Designing an antibody Fv against a bacterial pathogenicity locus protein

The target is the bacterial protein named Pathogenicity locus, or possibly one domain of it: MSKPVKHPLTIIPGVGKSIAQDLIHIGIHQVSDLSDKNPEELYQISNKYAGVIQDRCLLYVFRCAVYFAQTTQPQPELLKWWNWKD

The starting Fv, with its heavy (H:) and light (L:) chains each numbered sequentially: VH: EVQLVQSGAEVKKPGASVKVSCKASGYDFRFHMIHWVRQAPGQGLEWIGGIIPIFGSPKYRQKFQGRVTMTADTSTSTVYMELSSLRSEDTAVYYCARGPIRLSKELSEEGSVVWGQGTLVTVSS VL: DVQVTQSPSSLSASVGDRVTITCRSSQSLLDGLGYNYLSWYLHKPGKAPQLLIYEASNRASGVPDRFSGSGSGTDFTLTISSLQPEDFATYYCMQTLNGIPTFGQGTKVEIK

Structure prediction before any mutation:
Amino acid sequence: MSKPVKHPLTIIPGVGKSIAQDLIHIGIHQVSDLSDKNPEELYQISNKYAGVIQDRCLLYVFRCAVYFAQTTQPQPELLKWWNWKD
Amino acid sequence: EVQLVQSGAEVKKPGASVKVSCKASGYDFRFHMIHWVRQAPGQGLEWIGGIIPIFGSPKYRQKFQGRVTMTADTSTSTVYMELSSLRSEDTAVYYCARGPIRLSKELSEEGSVVWGQGTLVTVSS
Amino acid sequence: DVQVTQSPSSLSASVGDRVTITCRSSQSLLDGLGYNYLSWYLHKPGKAPQLLIYEASNRASGVPDRFSGSGSGTDFTLTISSLQPEDFATYYCMQTLNGIPTFGQGTKVEIK
């Protein structure tokens, strides 16, 4: 009996099912796809597809996600997405 | 209305390069992926690669890695696909297409796929 | 790259027939979010390809009810419940797992 496997993107702090789907929609299918991305551009394209300007907390999650993708041994405090606020 | 207009047919010799353009209109060019797909005579469809203009970094099918370059020019709303080291088996109709090559989320009016008219590239001695 | 294989490569049918085309993937197209990354296209000579089905079973806008998709994981089916004259074409499945599409070889549906 096979069990559902969590999507690889959901290992990213602050990225649950909903945000993982949003990332896939804009062309991000795995964690390594984020390593060369600008979080502001991720936020811009996500807003375009949502048709609204989304809560800025999503931008903070994207900043944390890009850091996570770029960093072999991330610092624990920088895995808290709320620490990426303006 | 959304339109993709491609450059005209090309005849090339083996070893040469070809650069096909795809000019987009009727939507915000920056935010939508443009794909390139070809069909050789008597063969099926083959995806070559794609680019989302705002990201600027294309994805290529591994088979074409090293021979293909895709770029986007936001000032002219035009995507280019250049294929180098041409061989006779590269003879095909080359299409650009805008829209989701099915993503996991539905877009209402912007979820439709729009195709360019195709560009015949003939590679012969 | 993920490979997909269609069966049959061609078939002959009459108007009104039920037609079934299958697509098998080299690996599961069902992700951990519950989506199947498989689409079906119709292609006629001299025309651009037309999207019929996305995410295995959803009809694209403007596609008639006689087209349906089913299946999950590695095995998928396109069914045309009652073939119409405009349905004689080549049909392709396409997978998009990991954002890198690959097409099946195509199934040519010909008039009997």

All structures and binding outcomes here are computed predictions, not measurements.

1. If the starting design, our first template, is changed by H: serine 104 to arginine, it is predicted to bind far less strongly. H:Ser104 lies in CDR-H3, the third heavy-chain binding loop, and only grazes target Gln21. With arginine, the complex cannot be modelled reliably, so there are no new contacts to read. A long, charged side chain may be hard to accommodate where a small one sat. The template stays.

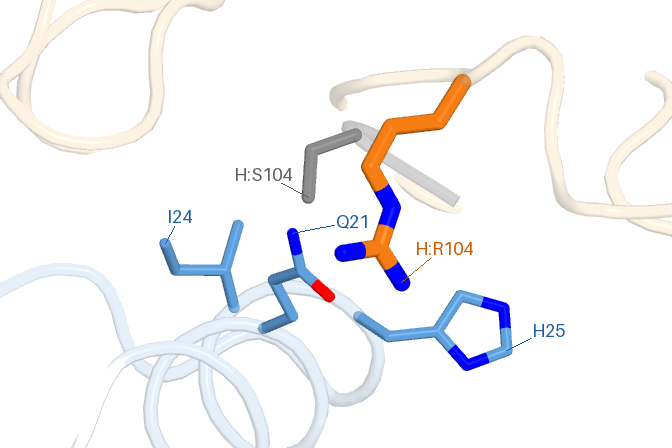
H: serine 104 to arginine near target Gln21, Ile24 and His25, with the old side chain gray, the new one orange and target residues blue. In every panel, a dashed line is a polar contact in that particular model; only those that persist from model to model count as bonds in the text.

2. The variant combining L: aspartate 31 to glutamate and L: glycine 32 to asparagine has severely impaired predicted binding. In the template's CDR-L1, L:Asp31 rests against target His7, while L:Gly32 skims target Val5, Lys6 and His7. The variant has no trustworthy placement. Both mutations add bulk beside the target's N-terminal loop, so crowding is plausible, but neither can be blamed separately. Neither is kept.

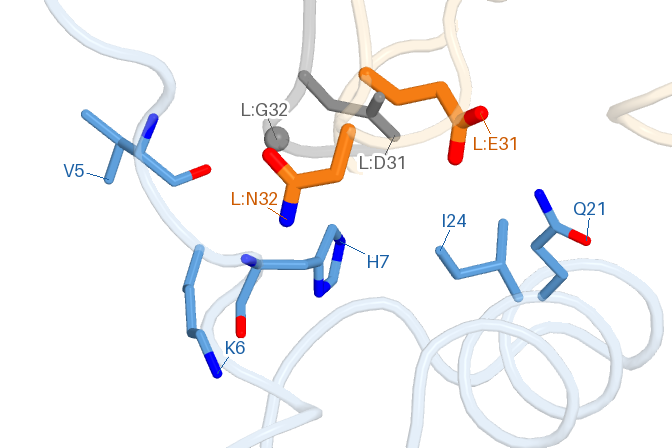
L: aspartate 31 to glutamate and L: glycine 32 to asparagine, overlaid on the earlier pose, with target Val5, Lys6, His7, Gln21 and Ile24.

3. Per the model, H: leucine 103 to proline moves binding upward from the template. H:Leu103 brushes target His25, whereas the proline has no lasting contact with the target. Elsewhere, H:Ile52 now settles against target Ile45. Because proline restricts the backbone, the benefit may come from shaping CDR-H3 in a way that seats neighbouring loops better. This variant becomes the template.

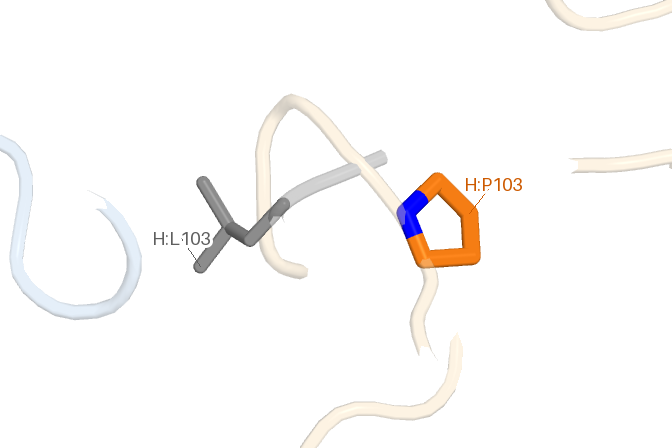
H: leucine 103 to proline, with the old binder overlaid on the new pose and no target residue near enough to draw.

4. Pairing H: glycine 111 to asparagine with L: tyrosine 37 to tryptophan gives what is predicted to be a worse binder. H:Gly111 has no steady partner, but the asparagine lies against target Tyr49 and hydrogen-bonds to its backbone. L:Tyr37 grazes target Gln21 and Ile24, while the larger tryptophan presses on Gln21 and His25. H:Ile101 and H:Arg102 also reach target His25. However, H:Phe55 leaves target Glu41, H:Leu107 leaves target His25, and H:Lys59 loses its hydrogen bond to the backbone of target Gly27. These losses may outweigh the gains, and the template stands.

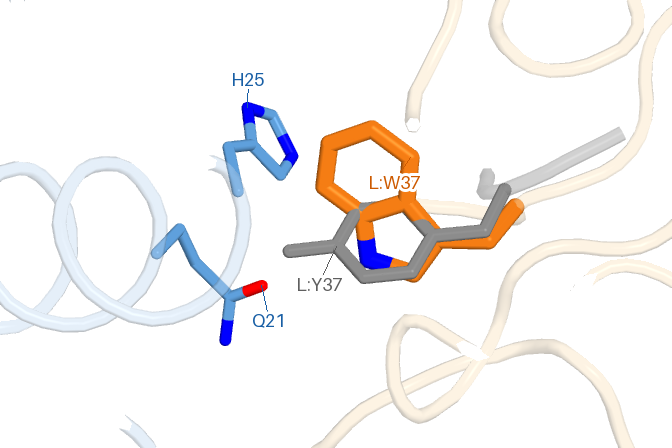
L: tyrosine 37 to tryptophan beside target Gln21 and His25, with the old binder overlaid on the new pose.

5. Together, H: histidine 32 to tyrosine, H: methionine 33 to leucine and L: tyrosine 37 to tryptophan are predicted to be a large setback. H:His32 in CDR-H1 leans on target Tyr49, and tyrosine extends that contact to Lys48. H:Leu33 replaces a faint touch on target Tyr49 with a backbone hydrogen bond, and H:Ser108 also bonds to that residue. L:Trp37 merely grazes target Gln21. Meanwhile, L:Asp31 leaves target His7, and H:Lys59 again loses target Gly27. Tryptophan is shared with variant 4, which makes it a suspect without proving the case. The variant is dropped.

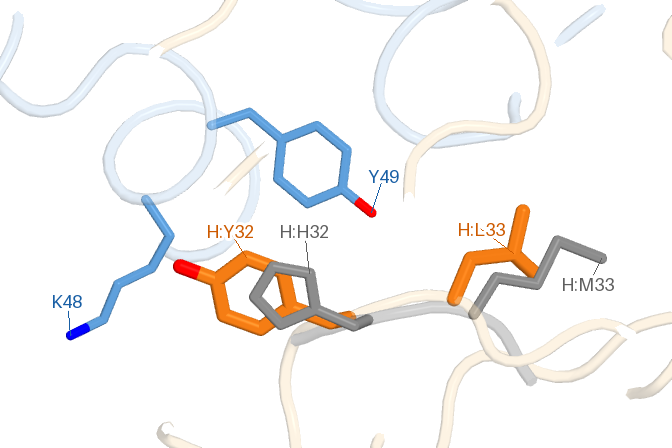
H: histidine 32 to tyrosine and H: methionine 33 to leucine, with target Lys48 and Tyr49.

6. Against the target, the variant with H: methionine 33 to leucine, H: arginine 102 to glycine and H: glutamate 106 to proline is predicted to perform far worse than the template. The original contacts are all light: H:Met33 with target Tyr49, H:Arg102 with target Gln21 and His25, and H:Glu106 with target His25. No dependable complex emerges. Loosening CDR-H3 at one point while stiffening it at another may distort it, though the cause is unresolved. We keep the template.

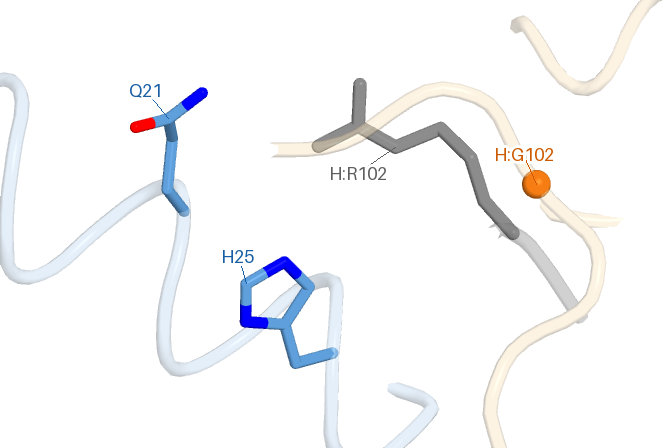
H: arginine 102 to glycine, with target Gln21 and His25.

7. If the template takes H: aspartate 28 to glutamate and H: arginine 102 to glycine, it is expected to bind less strongly. H:Asp28 scarcely reaches target Lys48, while the longer glutamate forms a salt bridge with it. H:Gly102 gives up arginine's light contacts, and H:Ser104 now hydrogen-bonds to target Gln21 and His25. CDR-H2 loses ground, as H:Ile52, H:Phe55 and H:Lys59 part from target Ile45, Glu41 and Gly27, respectively. The new polar contacts apparently fail to compensate, and the pair is rejected.

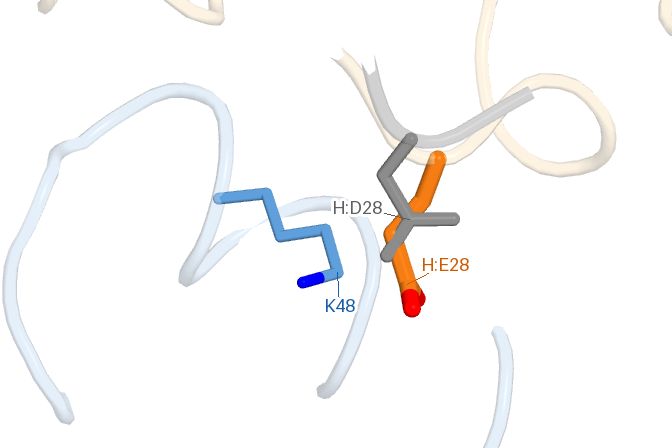
H: aspartate 28 to glutamate, with target Lys48.

8. The variant carrying H: histidine 32 to tyrosine, H: arginine 102 to glycine and H: serine 108 to glycine has improved predicted binding. H:Tyr32 lies against target Lys48, where histidine met Tyr49; an aromatic ring suits lysine's hydrocarbon stem. H:Gly102 skims target Ile24 and His29, and H: position 108 has no steady contact before or after. H:Pro103 gains target Ile24 and H:Ile54 gains target Gln44, although H:Ile52 leaves target Ile45 and H:Leu107 leaves target His25. The glycines may let the loop reseat itself. The first two mutations also occur in losing variants, so credit belongs to the combination, which becomes the template.

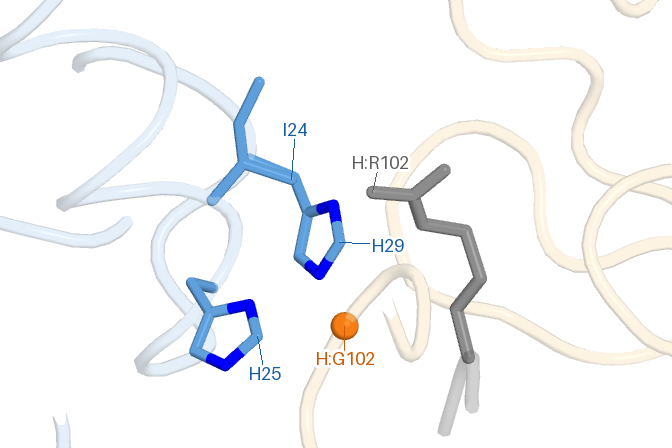
H: arginine 102 to glycine near target Ile24, His25 and His29, with the old binder overlaid on the new pose.

9. Per the model, L: glycine 99 to proline sends binding sharply downward. L:Gly99 in CDR-L3 only brushes target His29, and the variant cannot be placed with confidence. So faint a contact hardly explains the loss. Glycine can adopt backbone angles forbidden to proline, and this loop may need them. The glycine stays.

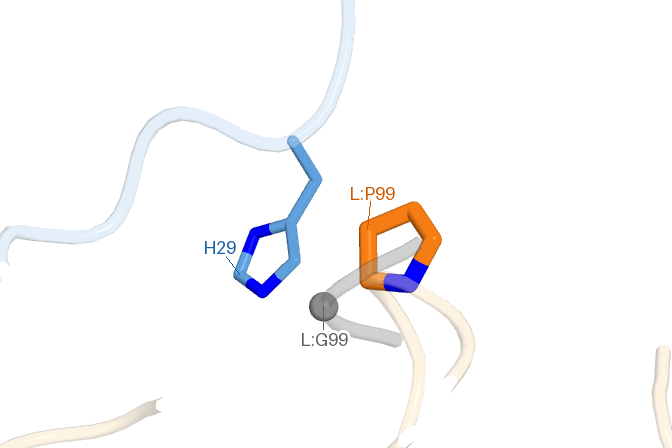
L: glycine 99 to proline, with target His29.

10. H: leucine 107 to methionine with L: aspartate 31 to tyrosine yields a worse predicted binder. In this template H:Leu107 rests on target Tyr49, but methionine finds no stable partner. L:Tyr31 keeps aspartate's contact with target His7 and adds Pro8, while H:Pro103 slips off target Ile24. The wider aromatic contact seemingly does not repay the packing lost by CDR-H3. Neither mutation is carried forward.

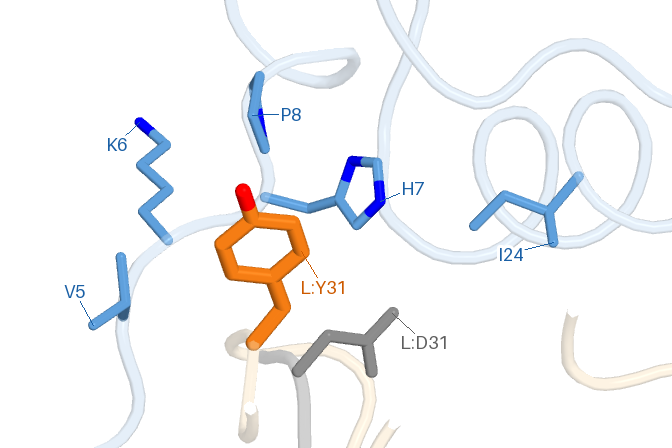
L: aspartate 31 to tyrosine, with target Val5, Lys6, His7, Pro8 and Ile24.

11. H: glutamate 110 to aspartate together with L: proline 101 to glycine is predicted to be an improvement. Neither position, in CDR-H3 and CDR-L3 respectively, holds a steady target contact before or after. What changes is that L:Asn98 now sits against target Gln30. Replacing proline may free CDR-L3 to make this contact, but the shorter heavy-chain acid could also contribute. Both mutations enter the template.

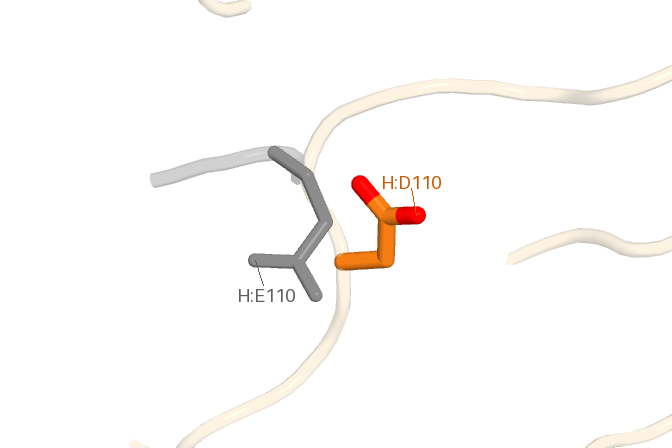
H: glutamate 110 to aspartate, with the old binder overlaid on the new pose and no target residue near enough to draw.

12. The variant with H: aspartate 28 to glutamate, H: serine 104 to glycine and H: glycine 108 to serine is predicted to perform about on par with the template. H:Asp28 has no steady partner here, and glutamate again bridges to target Lys48. H:Gly104 loses serine's faint touch on target His25, while H: position 108 remains unengaged. H:Arg30 gains a hydrogen bond to target Gln44, but H:Ile54 leaves that residue and L:Tyr35 leaves target Gln21. As in variant 7, the salt bridge comes with no net gain, perhaps because water competes for the charges. The template is unchanged.

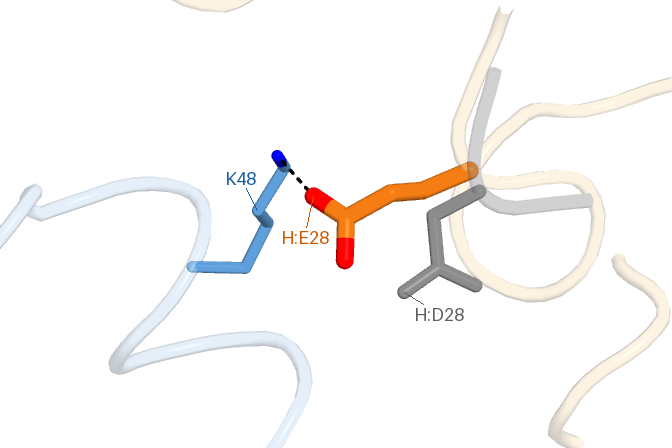
H: aspartate 28 to glutamate, shown with target Lys48.

13. If we introduce H: phenylalanine 31 to valine, H: leucine 107 to valine and L: glycine 99 to phenylalanine, the Fv is expected to bind far less strongly. H:Phe31 lies across target Gln44, Ile45 and Lys48, and its backbone hydrogen-bonds to target Tyr49. H:Leu107 and L:Gly99 only graze target Tyr49 and His29, respectively. The variant gives no reliable complex. Valine probably cannot cover the helix as the ring does, but variant 9 shows that replacing L:Gly99 alone can be very costly too. All three are discarded.

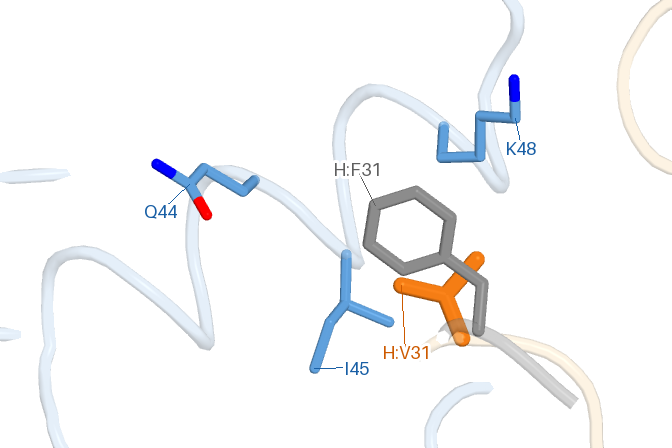
H: phenylalanine 31 to valine, with target Gln44, Ile45 and Lys48.

14. With H: glycine 102 to histidine, predicted binding is essentially unchanged. Glycine skims target Ile24, whereas the histidine ring nestles against Ile24 and His25. H:Lys105 gains target His25 and Tyr49, and L:Asn98 gains target His29. In exchange, H:Phe31, H:Tyr32 and H:Pro103 lose their packing with target Gln44, Lys48 and Ile24, respectively. The position thus tolerates a ring, with gains and losses that appear to cancel. The template keeps glycine.

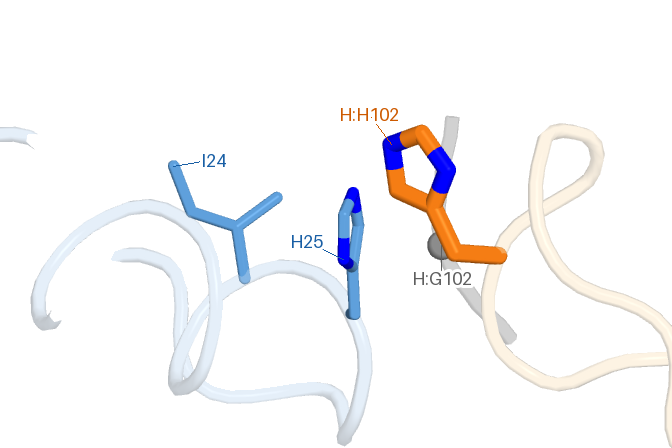
H: glycine 102 to histidine, with target Ile24 and His25.

15. Per the model, binding after H: phenylalanine 55 to leucine, H: isoleucine 101 to asparagine and H: proline 103 to asparagine moves far downward. H:Phe55 covers target Lys37, Glu41, Leu42 and Ile45, but leucine misses the hydrophobic Leu42 and Ile45. H:Ile101 rests on target Ile26 and Tyr49, while asparagine only brushes Ile24, Gly27 and His29. H:Asn103 trades proline's contact with target Ile24 for packing and a hydrogen bond at target His25. Each mutation surrenders nonpolar contact, a plausible shared cause, although their effects cannot be separated. None is kept.

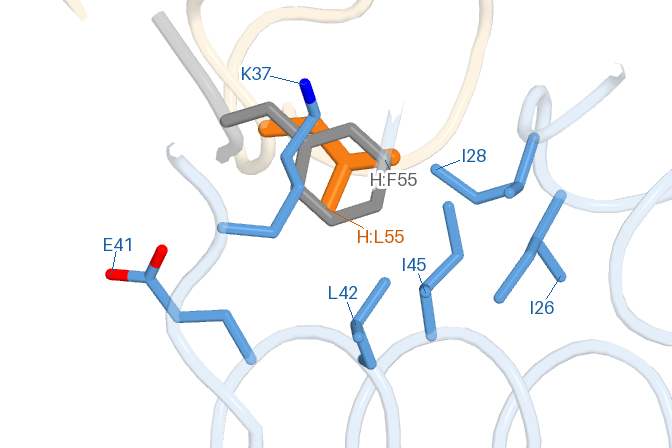
H: phenylalanine 55 to leucine, with target Ile26, Ile28, Lys37, Glu41, Leu42 and Ile45.

16. H: isoleucine 52 to leucine with L: tyrosine 37 to isoleucine makes a far worse predicted binder. H:Leu52 fits more closely against target Ile26 and Ile45 than isoleucine does, while L:Ile37 loses tyrosine's light touch on target Ile24 and His29. H:Phe55 shifts from target Ile45 to Ile26, H:Ile54 leaves target Gln44, and H:Ile101 leaves target Ile26, though H:Lys59 regains target Gly27. Leucine may displace its neighbours, or the tyrosine may be needed to support the loops. The template stands.

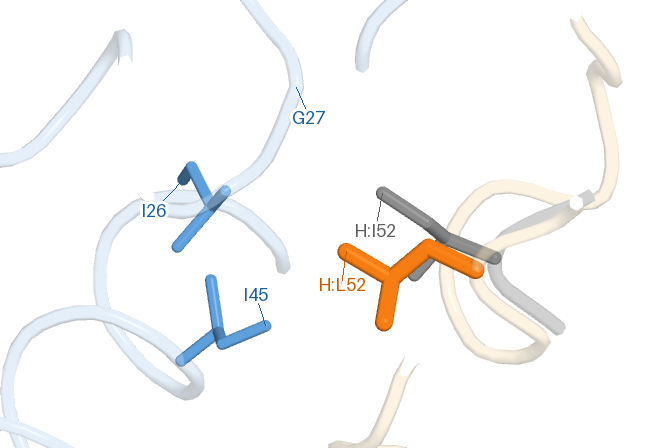
H: isoleucine 52 to leucine, with target Ile26, Gly27 and Ile45.

17. Combining H: methionine 33 to glutamate, H: proline 100 to arginine and H: glycine 108 to serine is predicted to be roughly a wash. None of the original residues steadily engages the target, and among the replacements only H:Arg100 brushes it, at His25 and Tyr49. H:Ile101 loses target Ile26 and Tyr49, and the contacts do not explain why this costs so little. The mutations are not adopted.

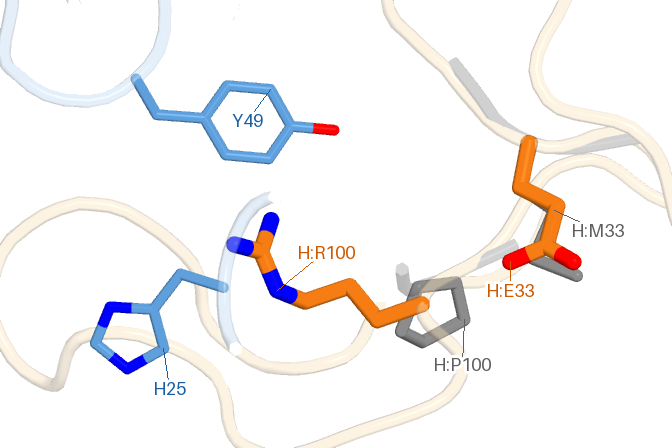
H: proline 100 to arginine and H: methionine 33 to glutamate, with target His25 and Tyr49.

18. Against the target, the H: glutamate 106 to proline variant is predicted to perform about as well as the template. Neither side chain makes a lasting contact. H:Ser104 gains a hydrogen bond to target His25 while H:Phe31 loses its backbone bond to target Tyr49, possibly an even trade. This proline, part of the large loss in variant 6, is tolerated alone in the present loop, but it is not carried forward.

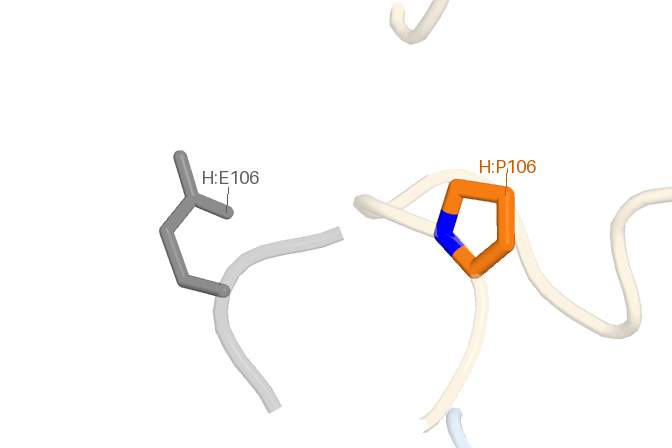
H: glutamate 106 to proline, with the old binder overlaid on the new pose and no target residue near enough to draw.

The best design is variant 11, which carries H:Tyr32, H:Gly102, H:Pro103, H:Gly108, H:Asp110 and L:Gly101. It is predicted to bind far better than the start, and its interface is modelled with confidence.

Its sequence is: VH: EVQLVQSGAEVKKPGASVKVSCKASGYDFRFYMIHWVRQAPGQGLEWIGGIIPIFGSPKYRQKFQGRVTMTADTSTSTVYMELSSLRSEDTAVYYCARGPIGPSKELGEDGSVVWGQGTLVTVSS VL: DVQVTQSPSSLSASVGDRVTITCRSSQSLLDGLGYNYLSWYLHKPGKAPQLLIYEASNRASGVPDRFSGSGSGTDFTLTISSLQPEDFATYYCMQTLNGIGTFGQGTKVEIK

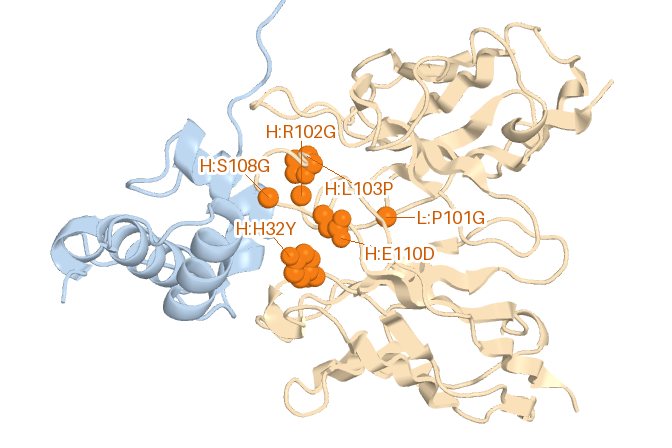
The final complex, with the target pale blue, the binder pale orange and side chains that differ from the start as orange spheres.

For this target, the predictions favor aromatic and nonpolar side chains along its helix from Glu41 to Tyr49. H:Phe31 and H:Phe55 cover it broadly, helped by H:Tyr32 and H:Ile54. In CDR-H3, H:Ile101 meets target Ile26 and Tyr49, and H:Pro103 meets target Ile24. Polar partners suit the adjoining charges: H:Ser57 hydrogen-bonds to target Asp36 and Lys37, and H:Lys59 pairs with target Asp33.

On the light chain, the favored design places L:Asp31 against target His7 and nonpolar L:Leu33 across target His7, Lys17, Ala20 and Gln21. L:Tyr35 lies on target Gln21 and Ile24 and hydrogen-bonds to His25, while L:Asn98 meets target Gln30. Several of these binder positions are never varied, so their roles are inferred from structure alone.

The predictions also favor adjusting the loops around these contacts, since every gain includes a new glycine or proline in CDR-H3 or CDR-L3, though position and context matter. They disfavor arginine at H:104 and proline at L:99. With less certainty, because the mutations come in groups, they disfavor shrinking H:Phe31 or H:Phe55, enlarging L:Asp31 or L:Gly32, and replacing L:Tyr37. A new hydrogen bond or salt bridge offers little predicted benefit when existing packing is lost along with it.